Student: This site on the Bacteroides addiction module toxin RelE sets a hydrophobic, aromatic patch beside histidines, amides and glutamates. How can an antibody Fv cover the first while giving the polar groups hydrogen-bond partners?

The target is: MIRRIIFHKHHFLEFYQNLDSEVQEKIEYVFYIIRNSEIIPSKFFKSLEGAEGLYEIRIQFSNNIFRIFCFFDEDHIVILLHGLQKKSQKLLKKEIIKAAYLRQEYYREKGIKKS

The starting Fv is: VH: EVQLVQSGAEVKKPGASVKVSCKASGYTSTLYALYWVRQAPGQGLEWIGEIVFLFEQINFNEKFKSRATLTVDTSTSTAYLELSSLRSEDTAVYYCARAGPPNYWGQGTLVTVSS VL: DIQMTQSPSSLSASVGDRVTITCKASQNVDELLAWFQQKPGKAPKGLIYSADNLPSGVPSRFSGSGSGTDFTLTISSLQPEDFATYYCQQYYDYPVTFGQGTKVEIK

A model of the two together, with the target as the first chain:
């Protein structure tokens, strides 16, 4: 295992529990690759344009693309939030803004625990 | 069908430790939060902590953090709660539960702490 | 810690009555709220998750609503098997917390 994946609260897990089992299995496979591969294939993992330091994990299943917003904290990948299937740029911007807010919350709380 | 089966009732003296097991069956996904919750006689529900199976991520209620240990054995699909330095006020029924839908609960394990 | 306050603490009702139980969070919990039913001597049973989602196998007379801080569980027509204690739970922030419970008794 090269990287840890951690979840910031229950936002992603709430989304995940509602997915069909086939989609869940695909996400677990991609998470396994991210945790264990020196190089993450770009089809699963891309930086977000216009959102410095944020990344998306991309899961394609049938005609759907599931997106998971995350960032790096040291050797950890912190899972913040899911994105719905890409339907509109307005919805995408809203999800990215929420992900950025959650990252700020993560660091704020990490600073409190450290002190 | 998802099922959580817990170990049997325990009687302990103050200062001892107890280890309660929770065996999961019928799950197709290994990514979920498993809660530990207790209920003292005639009282409400109190969250002890959680473990996210796939990622070894643990969160505690601060009240229990110094005395509680959460572990999993993935080969047997079994989770464990160990509670040390037992006091009489730790007398309760201890439950494991899978958070989120469907929300499944074990049958409970009565732990009685008496001198 | 986010405190969850249920109202009422207890109520008496007859079979067929519409029952409403409220749960108020001390801070925003979005939709990350669940409802549980517990009968004496039994483990709690999940009724509602994500504030208003009803899992398969839960009778349709149960419904949930709300978001943020104010949430409601409704039983549209109370049945004999619905006499129990009901708990809300927020799972938005740590620690996960429960309401104090609402006991629904036969009138």
């Amino acid at each position: 295992m090269i990287r840890r994946i951690i979840f910031h609260k229950h936002h992603f897990l709430e989304f995940y529990q509602n997915l069909d089992s086939e989609v869940q299995e695909k996400i677990e496979y991609v998470f396994y690759i991210i945790r264990n591969s020196e190089i993450i294939p770009s089809k699963f993992f891309k930086s977000l344009e216009g959102a410095e330091g944020l990344y998306e994990i991309r899961i394609q299943f049938s005609n759907n693309i599931f997106r998971i917003f995350c960032f790096f904290d040291e050797d950890h990948i912190v899972i913040l939030l899911h994105g719905l299937q890409k339907k509109s740029q307005k919805l995408l911007k809203k999800e990215i803004i929420k992900a950025a807010y959650l990252r700020q919350e993560y660091y704020r709380e990490k600073g409190i625990k450290k002190s | 069908e998802v099922q959580l089966v817990q170990s049997g009732a325990e009687v302990k003296k103050p200062g001892a430790s107890v280890k309660v097991s929770c065996k999961a069956s019928g799950y197709t996904s290994t990514l979920y939060a498993l809660y530990w919750v207790r209920q003292a006689p005639g009282q409400g529900l109190e969250w002890i902590g959680e473990i996210v199976f796939l990622f070894e991520q643990i969160n505690f209620n601060e009240k229990f953090k110094s005395r509680a240990t959460l572990t999993v054995d993935t080969s047997t699909s079994t989770a464990y709660l160990e509670l040390s330095s037992l006091r009489s006020e730790d007398t309760a029924v201890y439950y494991c539960a899978r958070a989120g839908p469907p929300n499944y609960w074990g049958q409970g394990t009565l732990v009685t702490v008496s001198s | 810690d986010i405190q969850m306050t249920q109202s009422p603490s207890s109520l008496s009702a007859s079979v067929g009555d519409r029952v409403t139980i409220t749960c108020k969070a001390s801070q925003n919990v979005d939709e990350l709220l669940a409802w549980f039913q517990q009968k004496p001597g039994k483990a709690p049973k999940g009724l509602i998750y994500s504030a208003d989602n009803l899992p398969s196998g839960v009778p349709s007379r149960f419904s949930g609503s709300g978001s943020g801080t104010d949430f409601t569980l409704t039983i549209s027509s109370l049945q004999p098997e619905d006499f129990a204690t009901y708990y809300c739970q927020q799972y938005y922030d740590y620690p996960v917390t429960f309401g104090q419970g609402t006991k629904v008794e036969i009138k």

Tutor: Every structure and binding outcome here is computed, with nothing measured. Numbering is sequential along each chain; antibody residues are marked heavy or light, and unmarked residues are the target's. Initially, the heavy chain covers the patch around F7, L13 and F31, while the light chain meets K9, H10, H11, E14 and N18.

Student: Heavy E50 hydrogen-bonds to H10, the heavy G100 backbone to Q17, and light Y91 to H10 and E14. Briefly: heavy E50Y, heavy G100Q and light Y91K, and binding?

Tutor: They greatly impair predicted binding, so the parent sequence stays. No reliable pose emerges. Replacing two partners of H10 may be responsible, but the mutations cannot be separated.

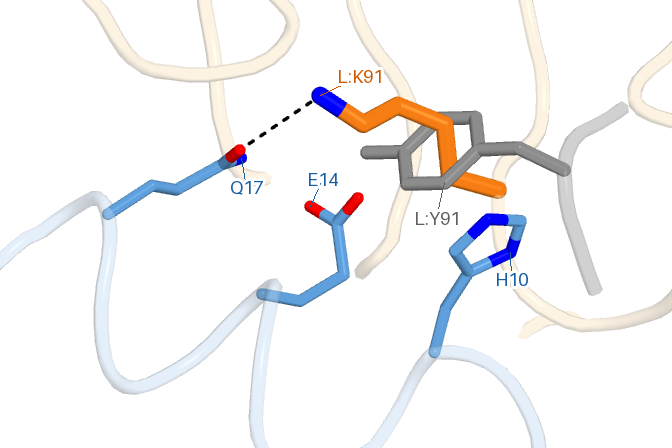
Light Y91K near H10, E14 and Q17, with the old side chain gray, the new one orange and target residues blue. Here and below, any dashes link polar atoms that lie close in one sampled model; the text goes by what most predictions agree on, which may be fewer bonds.

Student: Heavy L31 rests against F7, L13, Y16 and F31. Predict the consequence of heavy L31I for target engagement.

Tutor: Probably stronger engagement, and on that prediction it joins the parent sequence. Isoleucine keeps F7, Y16 and F31 and trades L13 for E28, while heavy S29 loses its hydrogen bond to Y16. Branching nearer the backbone may fit this aromatic surface better.

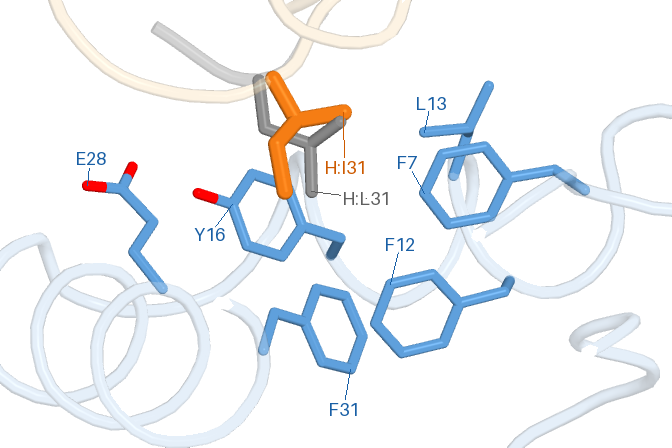
Heavy L31I among F7, F12, L13, Y16, E28 and F31.

Student: Light Y49 hydrogen-bonds to N18 and light S50 to E14; light D93 pairs with K9 but lies near the like-charged E109. How do light Y49F, S50L and D93M change binding?

Tutor: They severely erode predicted binding and are dropped. The mutant cannot be placed confidently. Removing three polar interactions plausibly costs more than relieving one repulsion saves.

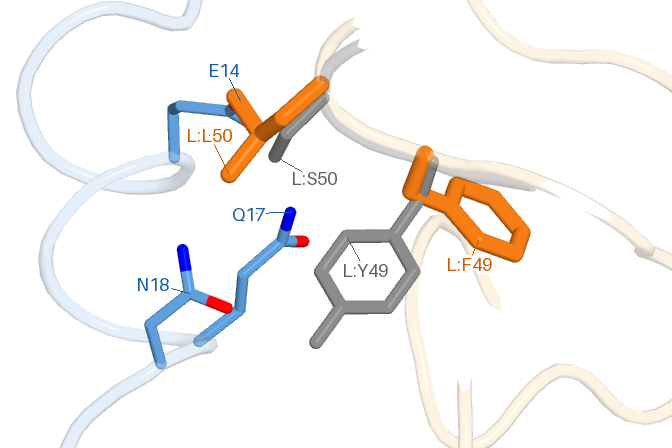
Light S50L and Y49F, laid onto the parent's pose, near E14, Q17 and N18.

Student: Heavy P101 touches Q17, and light L32 touches H10 and E14. Which direction does affinity move with heavy P101K and light L32F?

Tutor: Upward, in the prediction, and both enter the parent sequence. Phenylalanine spans H10, H11 and E14, whereas lysine only grazes Q17, and light D30 loses its salt bridge to K98. The ring's broader cover of the histidines may help, though neither mutation is isolated.

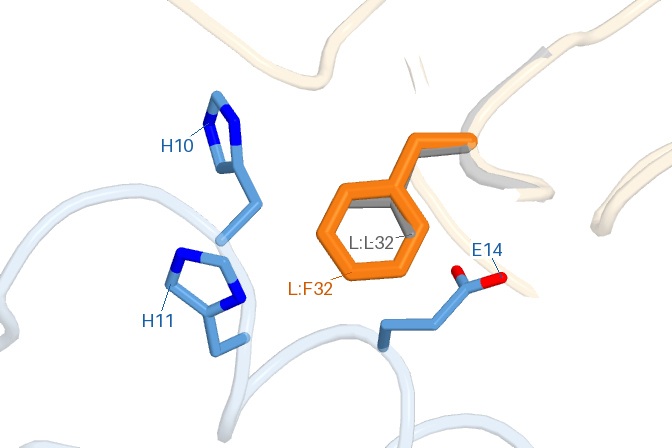
Light L32F beside H10, H11 and E14.

Student: Heavy Q57 lies against I6 and F7 and hydrogen-bonds to the F7 backbone; light S50 bonds to E14. Do heavy Q57W and light S50R raise, lower or preserve binding?

Tutor: They lower predicted binding sharply, and neither is kept. Tryptophan retains the packing without the backbone bond. Arginine forms a salt bridge with E14, but light Y49 loses its N18 bond, and heavy I31 loses its F7 contact and a backbone bond to Y16. The added bulk may unsettle these neighbours.

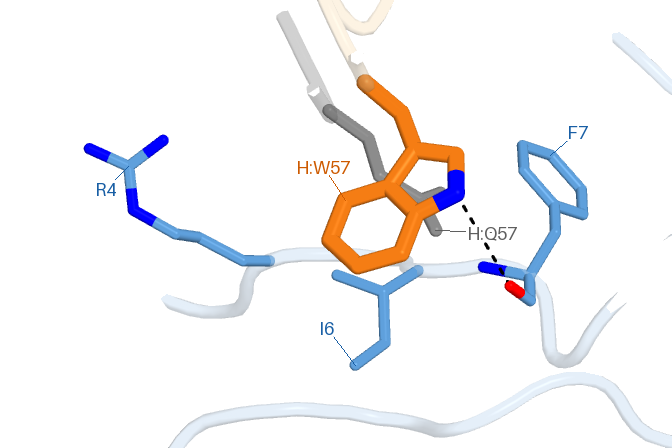
Heavy Q57W beside R4, I6 and F7.

Student: Heavy F55 contacts I5, F7, F31 and R35, while light D30 brushes K98. Does the mutant with heavy F55V and light D30R gain or lose affinity?

Tutor: It loses predicted affinity, so the parent sequence stands. Valine misses R35, and arginine just reaches Y101. Heavy I31 lets go of F7 and Y16 as heavy Y32 meets L13, Y16 and Q17, perhaps a poorer way to cover the patch.

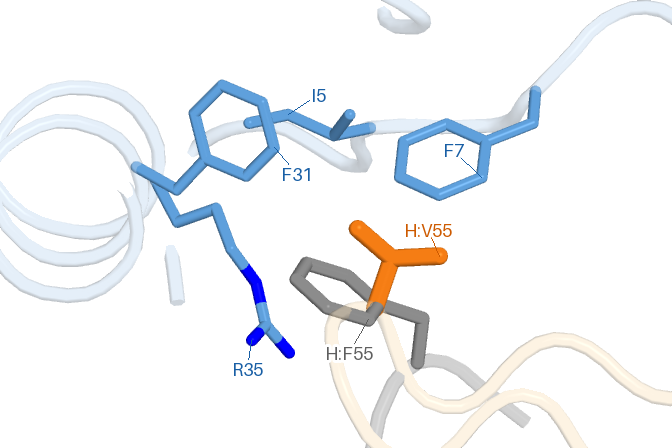
Heavy F55V among I5, F7, F31 and R35.

Student: Take that same ring, with the same partners. Briefly: heavy F55S alone, and binding?

Tutor: Essentially no predicted effect, and it is not adopted. The serine touches I6 and F7 and bonds through its backbone to R4, while heavy L54 takes over R35. These contacts may compensate for the ring, so lost bulk alone hardly explains the valine mutant.

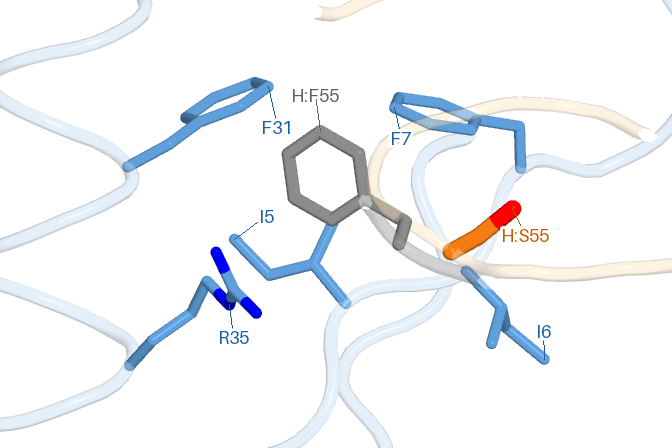
Heavy F55S with I5, I6, F7, F31 and R35.

Student: Heavy G100 now only skims Q17, as light E31 does E14. Predict the consequence of heavy G100F and light E31D.

Tutor: Probably no change in modelled engagement, and the parent sequence remains. Phenylalanine lies across H10, L13, E14 and Q17, while aspartate has no lasting partner. The contacts do not explain why the extra packing brings no gain.

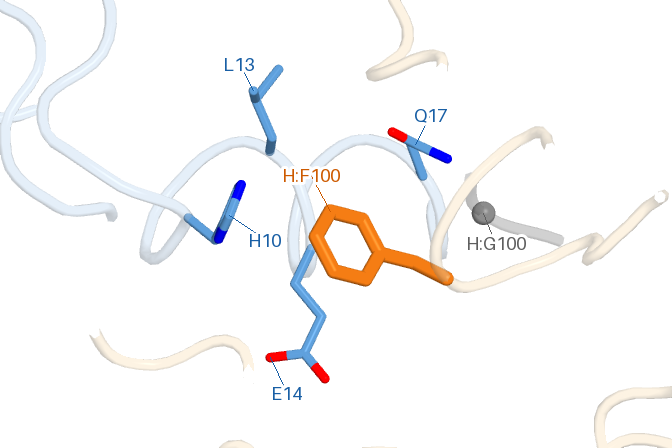
Heavy G100F beside H10, L13, E14 and Q17.

Student: Heavy T30 touches Q24 and bonds through its backbone to E28; heavy E56 grazes R4. Explain how heavy T30R and E56Y change binding.

Tutor: They erode computed binding badly and are discarded. Arginine forms salt bridges with E25 and E28, and tyrosine finds no steady contact. Again heavy I31 releases F7 and Y16 while heavy Y32 moves in, suggesting that the charge pairs cannot repay disturbed packing.

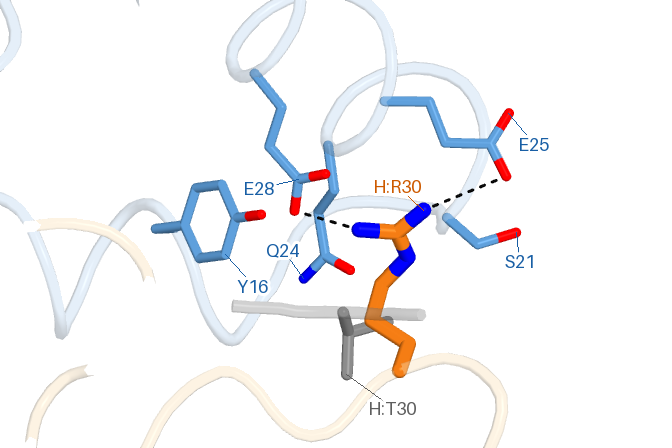
Heavy T30R near Y16, S21, Q24, E25 and E28, with the parent laid onto the mutant's pose.

Student: Heavy E50 bonds to H10, heavy G100 skims Q17, and light Y49 touches Q17 and bonds to N18. Which way does affinity move with heavy E50Y, heavy G100R and light Y49D?

Tutor: Steeply downward, as modelled, so none is retained. The pose shifts: arginine pairs with E14, which loses its hydrogen bonds to light S50 and Y91. Tyrosine scarcely reaches F7 and K9, and aspartate holds nothing. Disruption of this polar network is the likely cause.

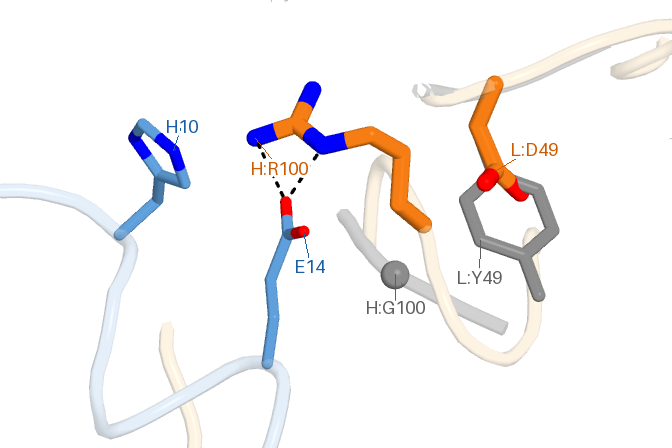
Heavy G100R and light Y49D near H10 and E14, with the parent laid onto the mutant's pose.

Student: Heavy T30 meets Q24 and E28, and heavy Q57 holds I6 and the F7 backbone. Indicate whether heavy T30I and Q57Y raise, lower or preserve binding.

Tutor: They lower expected binding greatly, leaving the parent sequence in place. There is no dependable pose to inspect. Both mutants with an aromatic at heavy 57 fare poorly, hinting that glutamine's hydrogen bond matters, though each carries another mutation.

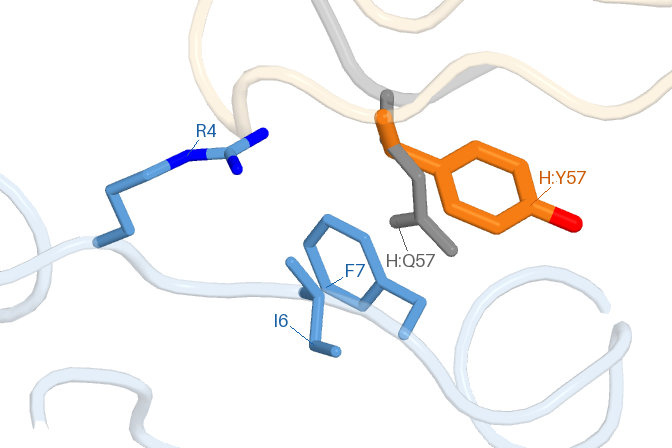
Heavy Q57Y, laid onto the parent's pose, near R4, I6 and F7.

Student: Heavy N103 has no persistent target contact. Does the heavy N103S mutant gain or lose affinity?

Tutor: Neither; predicted affinity is about unchanged, and asparagine stays. Serine also lacks a partner, presumably because this position lies outside the interface.

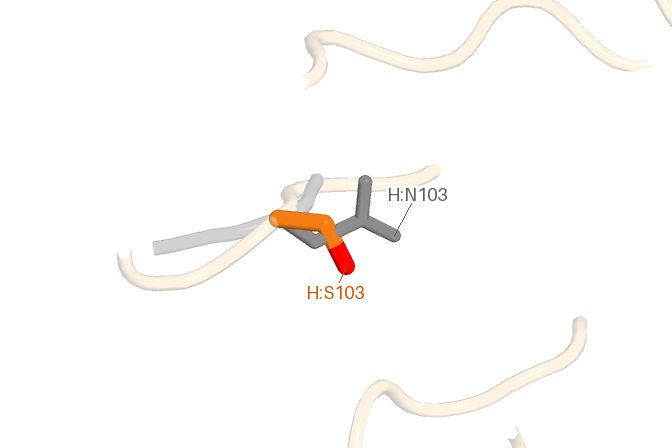
Heavy N103S, with no target residue close enough to draw.

Student: Heavy S29 brushes E28, heavy V52 rests on F7, and light E31 grazes E14. Briefly: heavy S29N, heavy V52I and light E31N, and binding?

Tutor: They improve predicted binding, and all three join the parent sequence. Isoleucine reaches L13 as well as F7, while both asparagines remain marginal. Heavy I31 also gains L13 and heavy K101 engages Q17, though heavy Q57 loses its F7 packing. The extra carbon may fill a hydrophobic gap, but cannot take sole credit.

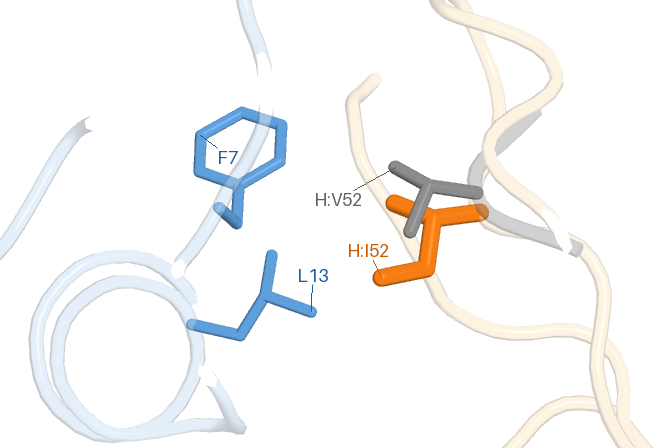
Heavy V52I beside F7 and L13.

Student: Heavy I52 now touches F7 and L13; heavy K101 lies against Q17 and bonds to it through the backbone. Predict the consequence of heavy I52V and K101L.

Tutor: Probably weaker engagement, by the prediction, so both are dropped. Leucine preserves the Q17 contacts, but valine and heavy I31 both lose L13, and light Y49 leaves Q17. That supports a role for covering L13, although losing lysine could contribute.

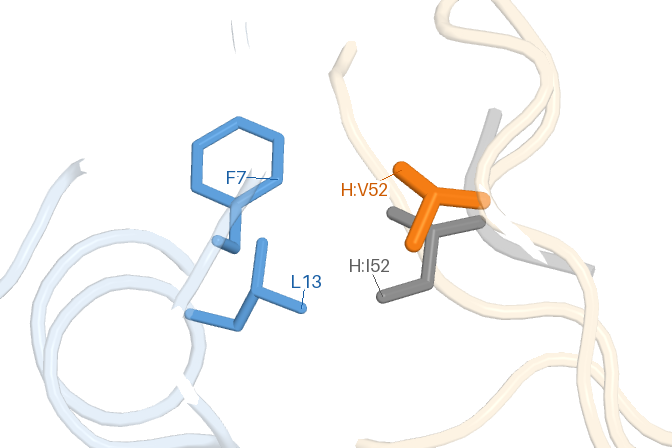
Heavy I52V beside F7 and L13.

Student: Heavy K101 holds Q17, light F32 covers H10, H11 and E14, and light Y91 bonds to H10 and E14. How do heavy K101R, light F32R and light Y91M change binding?

Tutor: They erode predicted binding and are not kept. Heavy R101 turns to N18, while light Y49 loses Q17 and N18. Light R32 bonds to H11 but leaves H10; methionine keeps H10 but loses E14. The new hydrogen bonds seem not to replace what the rings supply.

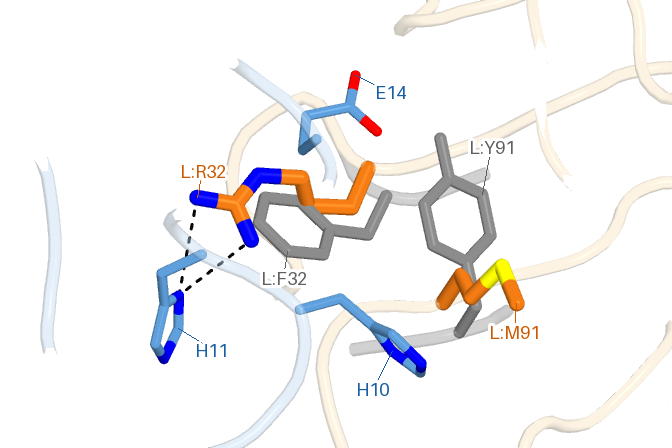
Light F32R and Y91M near H10, H11 and E14.

Student: Which design is best overall?

Tutor: The one carrying heavy S29N, L31I, V52I and P101K with light E31N and L32F. It is predicted to bind far better than the start, with a confidently modelled interface.

Its sequence is: VH: EVQLVQSGAEVKKPGASVKVSCKASGYTNTIYALYWVRQAPGQGLEWIGEIIFLFEQINFNEKFKSRATLTVDTSTSTAYLELSSLRSEDTAVYYCARAGKPNYWGQGTLVTVSS VL: DIQMTQSPSSLSASVGDRVTITCKASQNVDNFLAWFQQKPGKAPKGLIYSADNLPSGVPSRFSGSGSGTDFTLTISSLQPEDFATYYCQQYYDYPVTFGQGTKVEIK

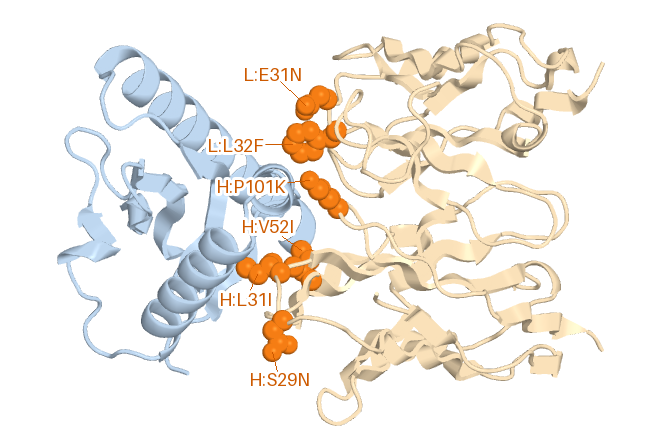
The final complex, with the target pale blue, the binder pale orange and side chains that differ from the start as orange spheres.

Student: What does this target want from a binder?

Tutor: The predictions favor branched hydrophobic side chains over F7 and L13: isoleucine at heavy 31 and, less cleanly isolated, at heavy 52. Heavy F55 extends that cover, although serine is tolerated there.

On the polar side, they favor aromatics at light 32 and 91 against H10 and E14, and keeping the hydrogen bonds: heavy E50 to H10, light S50 and Y91 to E14, light Y49 to N18, heavy Q57 to the F7 backbone, and the heavy K101 backbone to Q17. Light D93 supplies an acid for K9.

They disfavor stripping those polar groups, or adding arginine salt bridges at the expense of existing contacts. These warnings rest on combined mutations, so they apply more firmly to the pattern than to any single residue.